The surface we are looking at is formed by two helical stretches and the loops beside them, on a GNAT acetyltransferase domain-containing protein from Ferrimonas. One stretch is largely polar and acidic, while the other offers leucines, a proline and a valine. Our binder is a nanobody, numbered sequentially along its chain rather than by an antibody scheme. Every structure here is computed, and the effect of each swap is inferred from a predicted interface rather than measured.

Here is the target: MSCPDLICQPLEVMALPLVDRFYRQHGGKDRCRRHDRVWVARRQGRMVAVARRVPLESHWVLRGLLVDDTERRQGVATELLQCLLEECDEPLWCFALSHLKPLYVSLGFQCLDTAAEPLPKAVAGALAAYRRSQPGLLGFIRS

And here is the starting nanobody: DVQLVESGGGLVQPGGSLRLSCAASESKFSLYAMAWYRQGPGEQRELVAVINKFGNTYYADSVKGRFTISRDNAKNMVYLLMSNLRPEDTAVYYCNRIFRDPWGQGTQVTVSS

Backbone model:
Amino acid sequence: MSCPDLICQPLEVMALPLVDRFYRQHGGKDRCRRHDRVWVARRQGRMVAVARRVPLESHWVLRGLLVDDTERRQGVATELLQCLLEECDEPLWCFALSHLKPLYVSLGFQCLDTAAEPLPKAVAGALAAYRRSQPGLLGFIRS
Amino acid sequence: DVQLVESGGGLVQPGGSLRLSCAASESKFSLYAMAWYRQGPGEQRELVAVINKFGNTYYADSVKGRFTISRDNAKNMVYLLMSNLRPEDTAVYYCNRIFRDPWGQGTQVTVSS
């Protein structure tokens, strides 16, 4: 009855085409770039989720979180992001709709609308740009 | 086979207090964020509070200042202390990990009219 353990780990740059295939197979529009740092979750060798740390000038942004539909509602996103964050000793930004706020606050992210510090220029610019197509996006930071 | 057991609900007058408990059969319980949710009559299930593995907490605006989430990792327990209860807090309360099925039976909280 117990499900096999989920294995979360960083992905080597040589294997990034597998991530692009995963996005395509699951209706995602994301594409990996050469400098992305990618984590994947696997169950018995099958890739079931992906997330990326994407460079933005001198900053990192969490992008491209996608979980296989058959694996939804099993806590996969949380486990993948916990693994990614354990390998992250730099600040990490994230932009997400409000229904995802509980996920990110549970992982130690702080919502920017309650932060005292001003946003870095590049991050503020990126958030503003994304809000043009998704006005409800919130910004998050984890140090 | 039940992995989450909520308890501590009951009938209470407005302004009263209750303490909900959640016993989790989850291996590696201390590694996961835990949350309380509630579902009122005819409503969608909504997030009430979160406590992460480090003890940091989040609360829905509707319950801030009135509810306190806590955990006991040695006993695999999560608690929700509810104070100054209002009729709109009437719901079945559930505990779970973030974005995870299945759910427990829940525990009914009724704030008398």
């Amino acid at each position: 009855m117990s499900c096999p353990d989920l294995i979360c780990q960083p992905l080597e740059v040589m294997a990034l085409p597998l991530v692009d295939r995963f996005y395509r197979q699951h209706g995602g529009k994301d594409r990996c770039r050469r400098h992305d740092r990618v984590w994947v979750a696997r169950r018995q060798g099958r890739m079931v989720a992906v997330a990326r740390r994407v460079p933005l000038e001198s900053h990192w942004v969490l992008r491209g979180l996608l979980v296989d539909d058959t694996e939804r509602r099993q806590g996969v996103a949380t486990e993948l992001l916990q693994c990614l964050l354990e390998e992250c000793d730099e600040p990490l930004w994230c932009f997400a709709l409000s229904h995802l706020k509980p996920l990110y606050v549970s992982l130690g992210f702080q919502c920017l609308d309650t932060a005292a510090e001003p946003l870095p220029k590049a991050v503020a610019g990126a958030l503003a740009a994304y809000r043009r197509s998704q006005p409800g996006l919130l910004g998050f930071i984890r140090s | 086979d039940v992995q989450l057991v909520e308890s501590g609900g009951g009938l209470v007058q407005p302004g009263g207090s209750l303490r909900l408990s959640c016993a989790a059969s989850e291996s590696k319980f201390s590694l996961y964020a835990m949350a309380w949710y509630r579902q009122g009559p005819g409503e969608q299930r909504e997030l009430v509070a979160v406590i992460n593995k480090f003890g940091n907490t989040y609360y829905a605006d509707s319950v801030k200042g009135r509810f306190t989430i806590s955990r006991d990792n040695a006993k695999n327990m999560v608690y929700l202390l509810m104070s100054n209860l209002r009729p709109e807090d009437t719901a079945v309360y559930y505990c779970n990990r973030i974005f995870r099925d299945p759910w427990g039976q829940g525990t009914q909280v009724t704030v008398s009219s």

We begin with Y58I+F99L, which replaces aromatic residues in the binder's CDR2 and CDR3 with aliphatic ones. The starting design has no reliable placement on the target, so we cannot say what either residue touches. The pair is predicted to destabilize the complex. The mutant's placement is just as uncertain, leaving no contacts to explain the result, and the starting design remains the current lead.

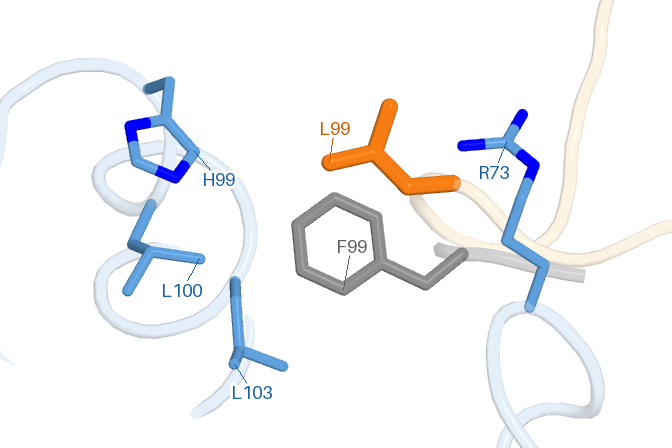
F99L near target Arg73, His99, Leu100 and Leu103, with the old side chain in gray, the new one in orange and target residues in blue. These views use one predicted model apiece and draw its polar contacts as dashes; the description keeps to bonds found in a majority of the models.

Now take A33I+R100Y, which enlarges a small CDR1 residue and exchanges a CDR3 charge for a ring, again with no dependable contacts to start from. The modelled interface improves, and this becomes the current lead. A definite pose emerges, with binder Ile33 against target Thr78, Gln82 and Leu107, and binder Tyr100 against target Gln74. Both plausibly add close-fitting surface, though we cannot divide the credit.

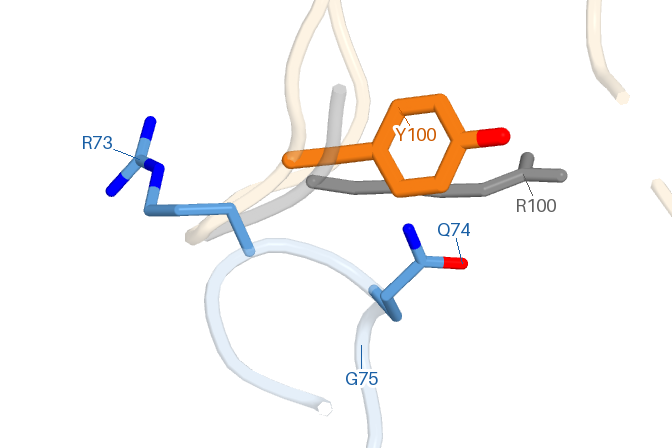
R100Y with target Arg73, Gln74 and Gly75.

In K28R+Y58R, the binder gives up a CDR1 lysine that forms a salt bridge with target Asp5, and a tyrosine that lies across target Lys101, Pro102 and Val105. The predicted destabilization is large, and the pose becomes unreliable. Arginine keeps the charge at 28, so suspicion falls on 58, where it would bring a positive charge to a greasy patch beside a lysine. The swaps are not separated, however.

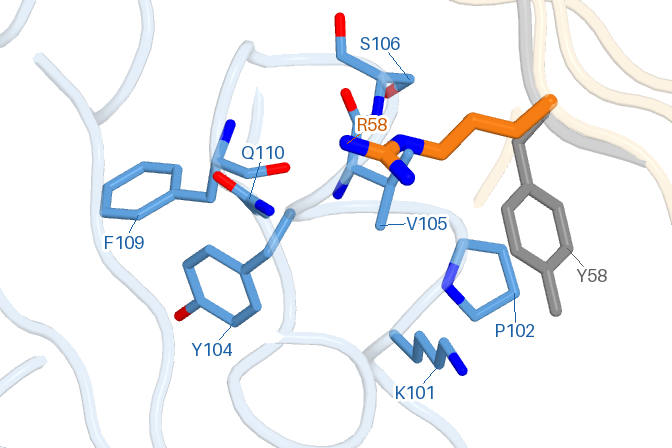
Y58R, laid onto the earlier design's pose, with target Lys101, Pro102, Val105 and their neighbors.

What about I33M alone? The binder's isoleucine sits against target Thr78, Gln82 and Leu107. With methionine, the modelled interface deteriorates sharply, and no trustworthy pose remains. Both residues are hydrophobic, so shape probably matters: a compact, branched side chain may fit where a longer, flexible one does not.

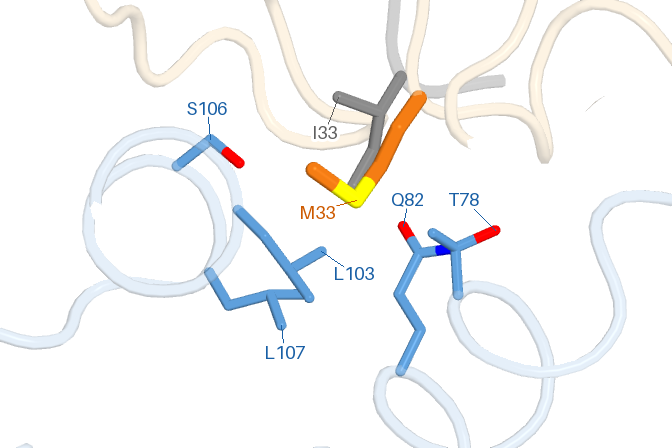
I33M with target Thr78, Gln82, Leu103, Ser106 and Leu107.

Nearby in CDR1, L31R replaces a leucine that only grazes target Gln82. This swap is predicted to stabilize the complex, so we carry it forward. Binder residue 31 now makes a backbone hydrogen bond with Gln82. A polar side chain may be more comfortable at this edge, helping the loop settle beside the acidic helix.

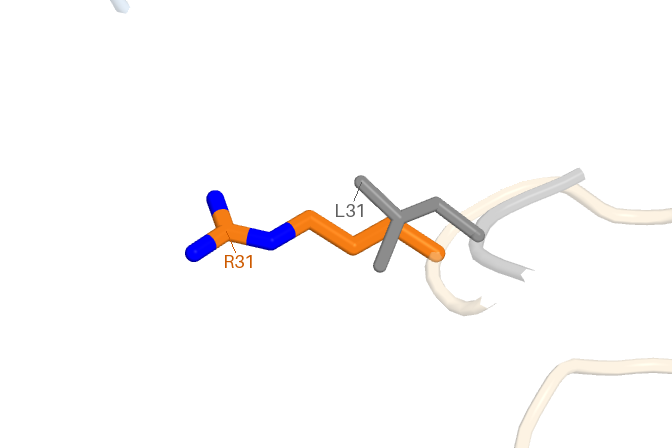
L31R, with no target residue close enough to be drawn.

We return to F99L, this time by itself. In the current lead, binder Phe99 rests on target Leu100 and Leu103. The modelled interface deteriorates badly, and the nanobody loses its defined position. Leucine is greasy too, but it apparently cannot cover these target leucines as the broad, flat ring does.

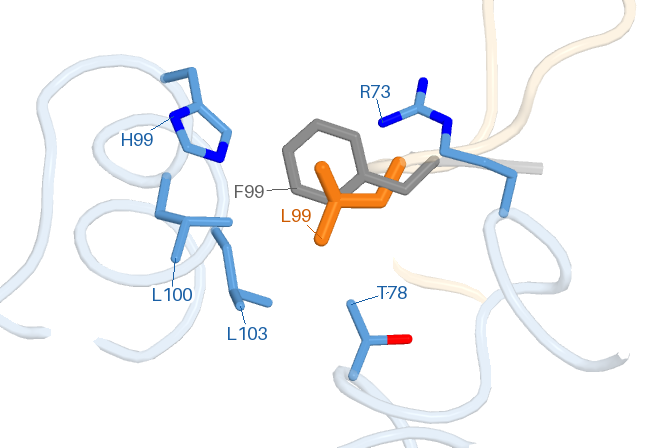
F99L with target Arg73, Thr78, His99, Leu100 and Leu103.

F99E+D101Y changes that same phenylalanine along with binder Asp101, which lies against target Arg73 and holds it through a salt bridge and a hydrogen bond between backbones. Together they are predicted to destabilize the complex severely. The model offers no dependable pose, but the chemistry suggests two costs: a carboxylate facing leucines, and an arginine deprived of its charged partner.

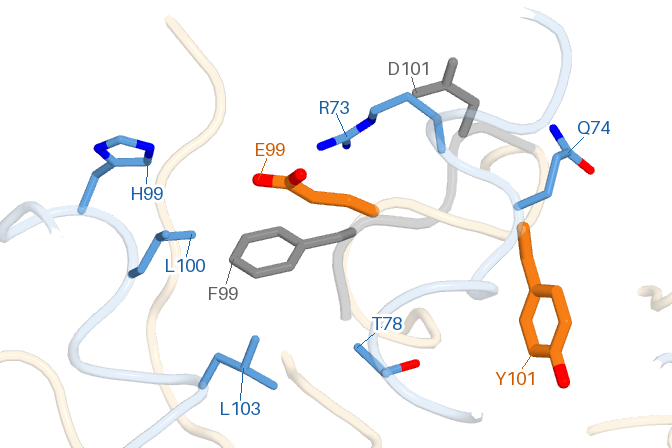
F99E+D101Y, laid onto the earlier design's pose, with target Arg73, Gln74, Leu100, Leu103 and their neighbors.

Staying in CDR3, consider I98W+F99Y. Binder Ile98 touches target Leu103, which it shares with Phe99. Here the modelled interface deteriorates steeply, and the placement turns uncertain. Tryptophan may crowd the site, or tyrosine's hydroxyl may be unwelcome among the leucines; either could be enough.

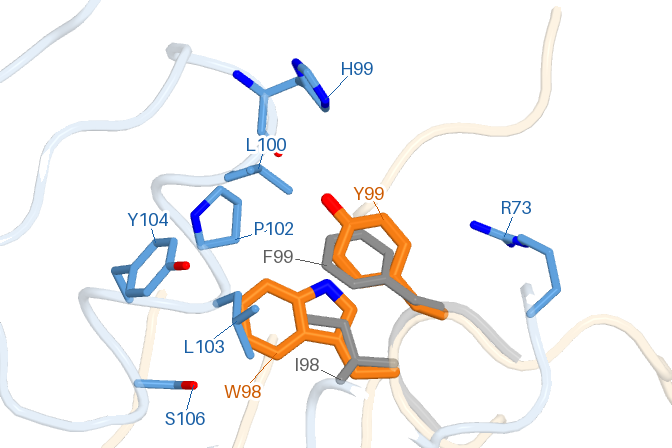
I98W+F99Y, laid onto the earlier design's pose, with target Leu100, Pro102, Leu103 and their neighbors.

Y58L takes the binder's ring off target Lys101, Pro102 and Val105 and substitutes a smaller hydrocarbon. The prediction is a strongly destabilized complex, although a pose survives. Leucine still reaches Pro102 and Val105, but not Lys101. Elsewhere, binder Ile33 trades target Gln82 for Ser106, binder Val50 leaves Ser106, and binder Phe99 gains a backbone hydrogen bond to target Gly75. The smaller side chain probably covers its patch less well and lets the nanobody shift.

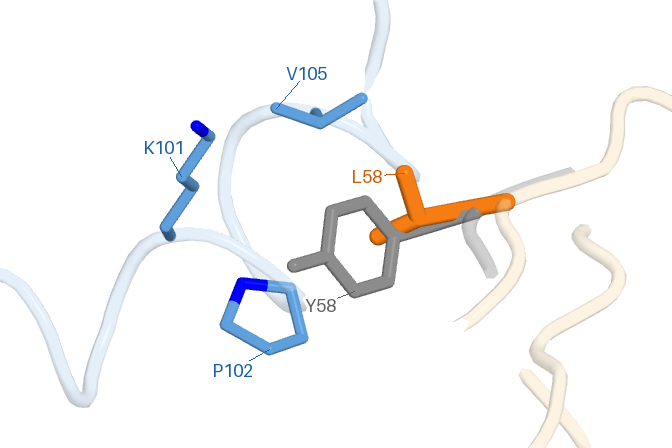
Y58L with target Lys101, Pro102 and Val105.

In Y32F+D101G, we alter a CDR1 tyrosine that brushes target Glu79 and the aspartate paired with target Arg73. The modelled interface deteriorates. Binder Phe32 makes no consistent contact, while Gly101 keeps the backbone hydrogen bond but loses the salt bridge and the packing. That loss is the likelier cause, though the missing hydroxyl at 32 may contribute.

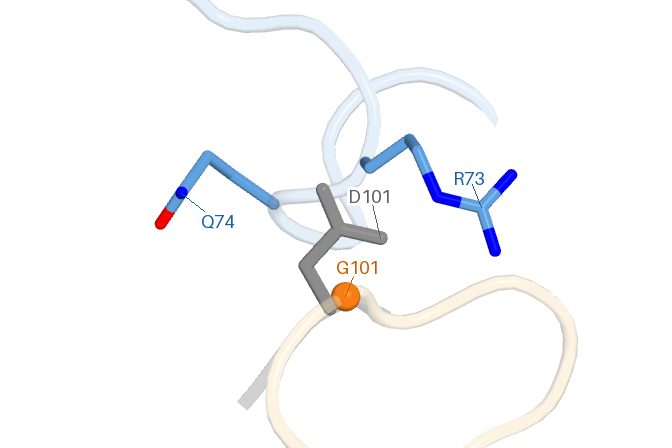
D101G with target Arg73 and Gln74.

I33M+Y100E changes binder Ile33, which in the current lead contacts target Gln82 and Leu107, and binder Tyr100, which leans on target Gln74. This mutant is predicted to destabilize the complex greatly, and it cannot be placed with confidence. Methionine did similar damage alone, so we learn little about the glutamate.

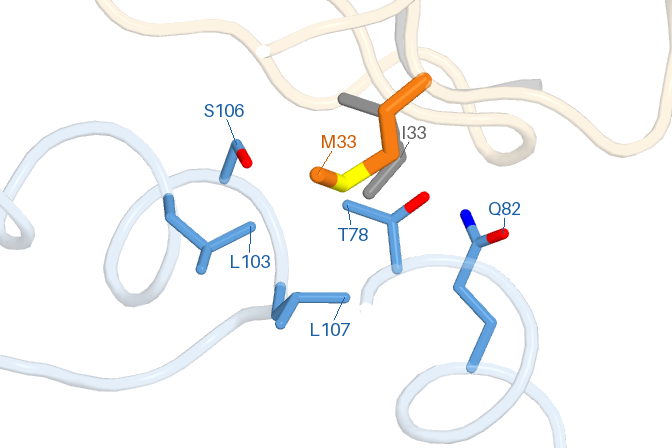
I33M with target Thr78, Gln82, Leu103, Ser106 and Leu107.

Turning to CDR2, K53D+Y58W reverses the charge of a lysine that forms a salt bridge with target Glu86, and enlarges the ring over target Lys101, Pro102 and Val105. The modelled interface improves, giving us a new lead. Binder Asp53 hydrogen-bonds to target Gln82, despite sitting near the like charge of Glu86, and binder Arg31 takes over the salt bridge to that glutamate. Binder Trp58 covers Pro102 and Val105 without Lys101, suggesting that the lysine contact is dispensable. The gain could come from the broader ring, the rearranged polar contacts, or both.

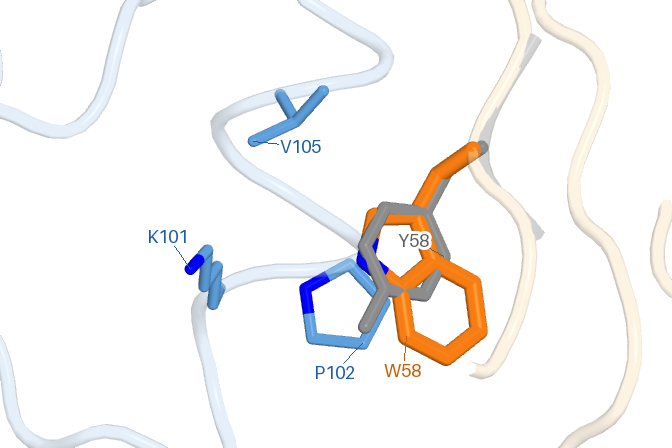
Y58W with target Lys101, Pro102 and Val105.

W58F+Y100F keeps both positions aromatic, changing the binder rings that meet target Pro102 and Val105 at one site and Gln74 at the other. A large destabilization is predicted, with no convincing pose. Each swap shrinks a side chain and removes a polar group, and either change might be responsible.

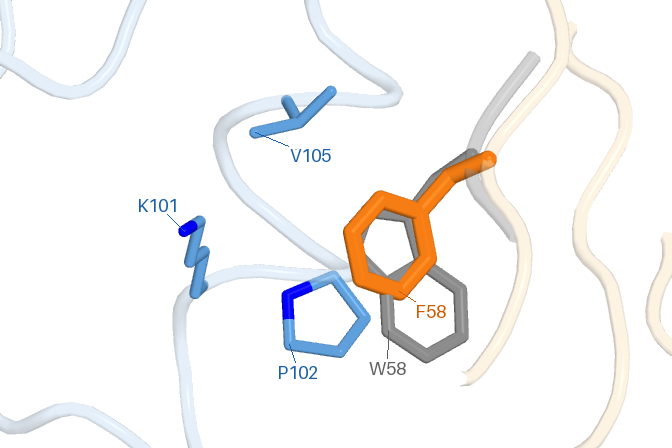
W58F with target Lys101, Pro102 and Val105.

K28S+D53S puts serine in place of the binder's partners for target Asp5 and Gln82. The modelled interface deteriorates, so we keep the current lead. Binder Ser28 has no steady partner, Ser53 only skims Gln82, and Ile33 slips off target Thr78. Easing the repulsion with Glu86 apparently does not repay the lost salt bridge and hydrogen bond.

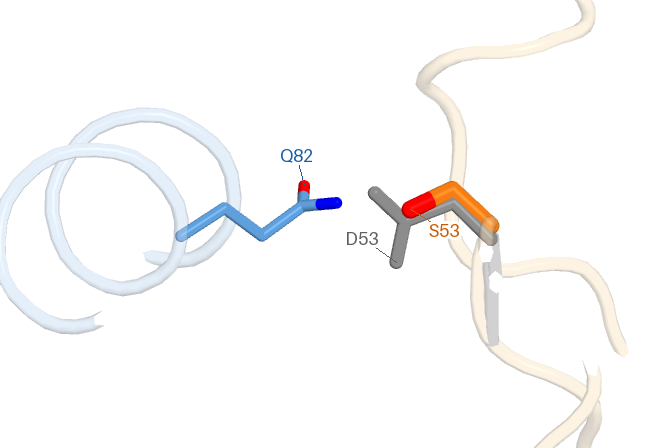
D53S with target Gln82.

N52G+N56I replaces two CDR2 asparagines. Binder Asn52 lies against target Ser106 and hydrogen-bonds to its backbone, while Asn56 lightly touches Ser106 and Gly108. The pair is predicted to stabilize the complex and is carried forward. Binder Ile56 now presses against Ser106, which Gly52 hardly reaches. Binder Ile33 loses target Gln82, Val50 loses Ser106, and Asp53 is no longer close to Glu86. Perhaps glycine lets the loop resettle, with better packing and less repulsion, but neither swap is tested alone.

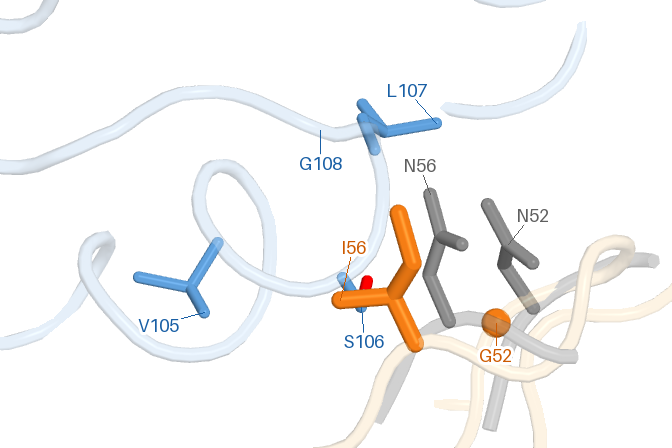
N52G+N56I with target Val105, Ser106, Leu107 and Gly108.

That mutant is our best overall. It carries L31R+A33I+N52G+K53D+N56I+Y58W+R100Y, and its modelled interface is confidently placed and greatly improved over the start.

Here is its sequence: DVQLVESGGGLVQPGGSLRLSCAASESKFSRYIMAWYRQGPGEQRELVAVIGDFGITWYADSVKGRFTISRDNAKNMVYLLMSNLRPEDTAVYYCNRIFYDPWGQGTQVTVSS

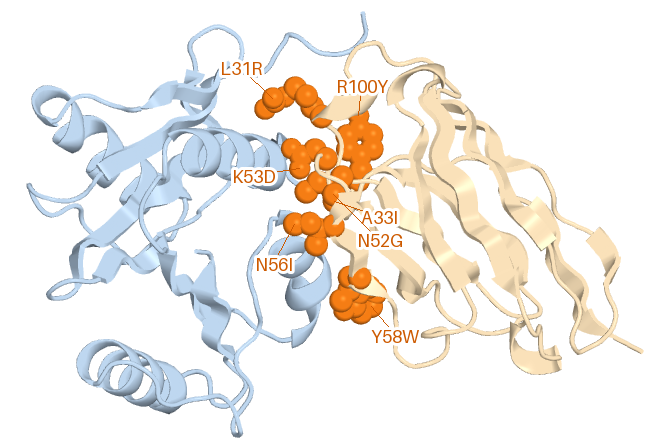
The whole final complex, with the target in pale blue, the binder in pale orange and the side chains that differ from the start as orange spheres.

So what does this target want? The predictions favor a well-fitted hydrophobic center. Binder Phe99 covers target Leu100 and Leu103, and branched Ile33 meets Thr78 and Leu107; single swaps support both choices. Target Pro102 and Val105 seem to prefer a large ring at binder position 58, tryptophan or tyrosine. Binder Ile98, framework Leu47 and Ile56 extend the packing along that helix, and Tyr100 rests against target Gln74.

Around that center, the predictions favor complementary polar partners. Binder Lys28 pairs with target Asp5, Arg31 with Glu86, and Asp101 with Arg73, as does the unvaried Arg97 with Glu79. Binder Arg31 and Asp53 also hydrogen-bond to target Gln82.

The models argue against methionine at binder position 33 and leucine at 58 or 99. Less certainly, because those swaps come in pairs, they discourage charges on the greasy patch, extra bulk at 98 and 99, and trimming away the side chains that form the salt bridges to target Asp5 and Arg73.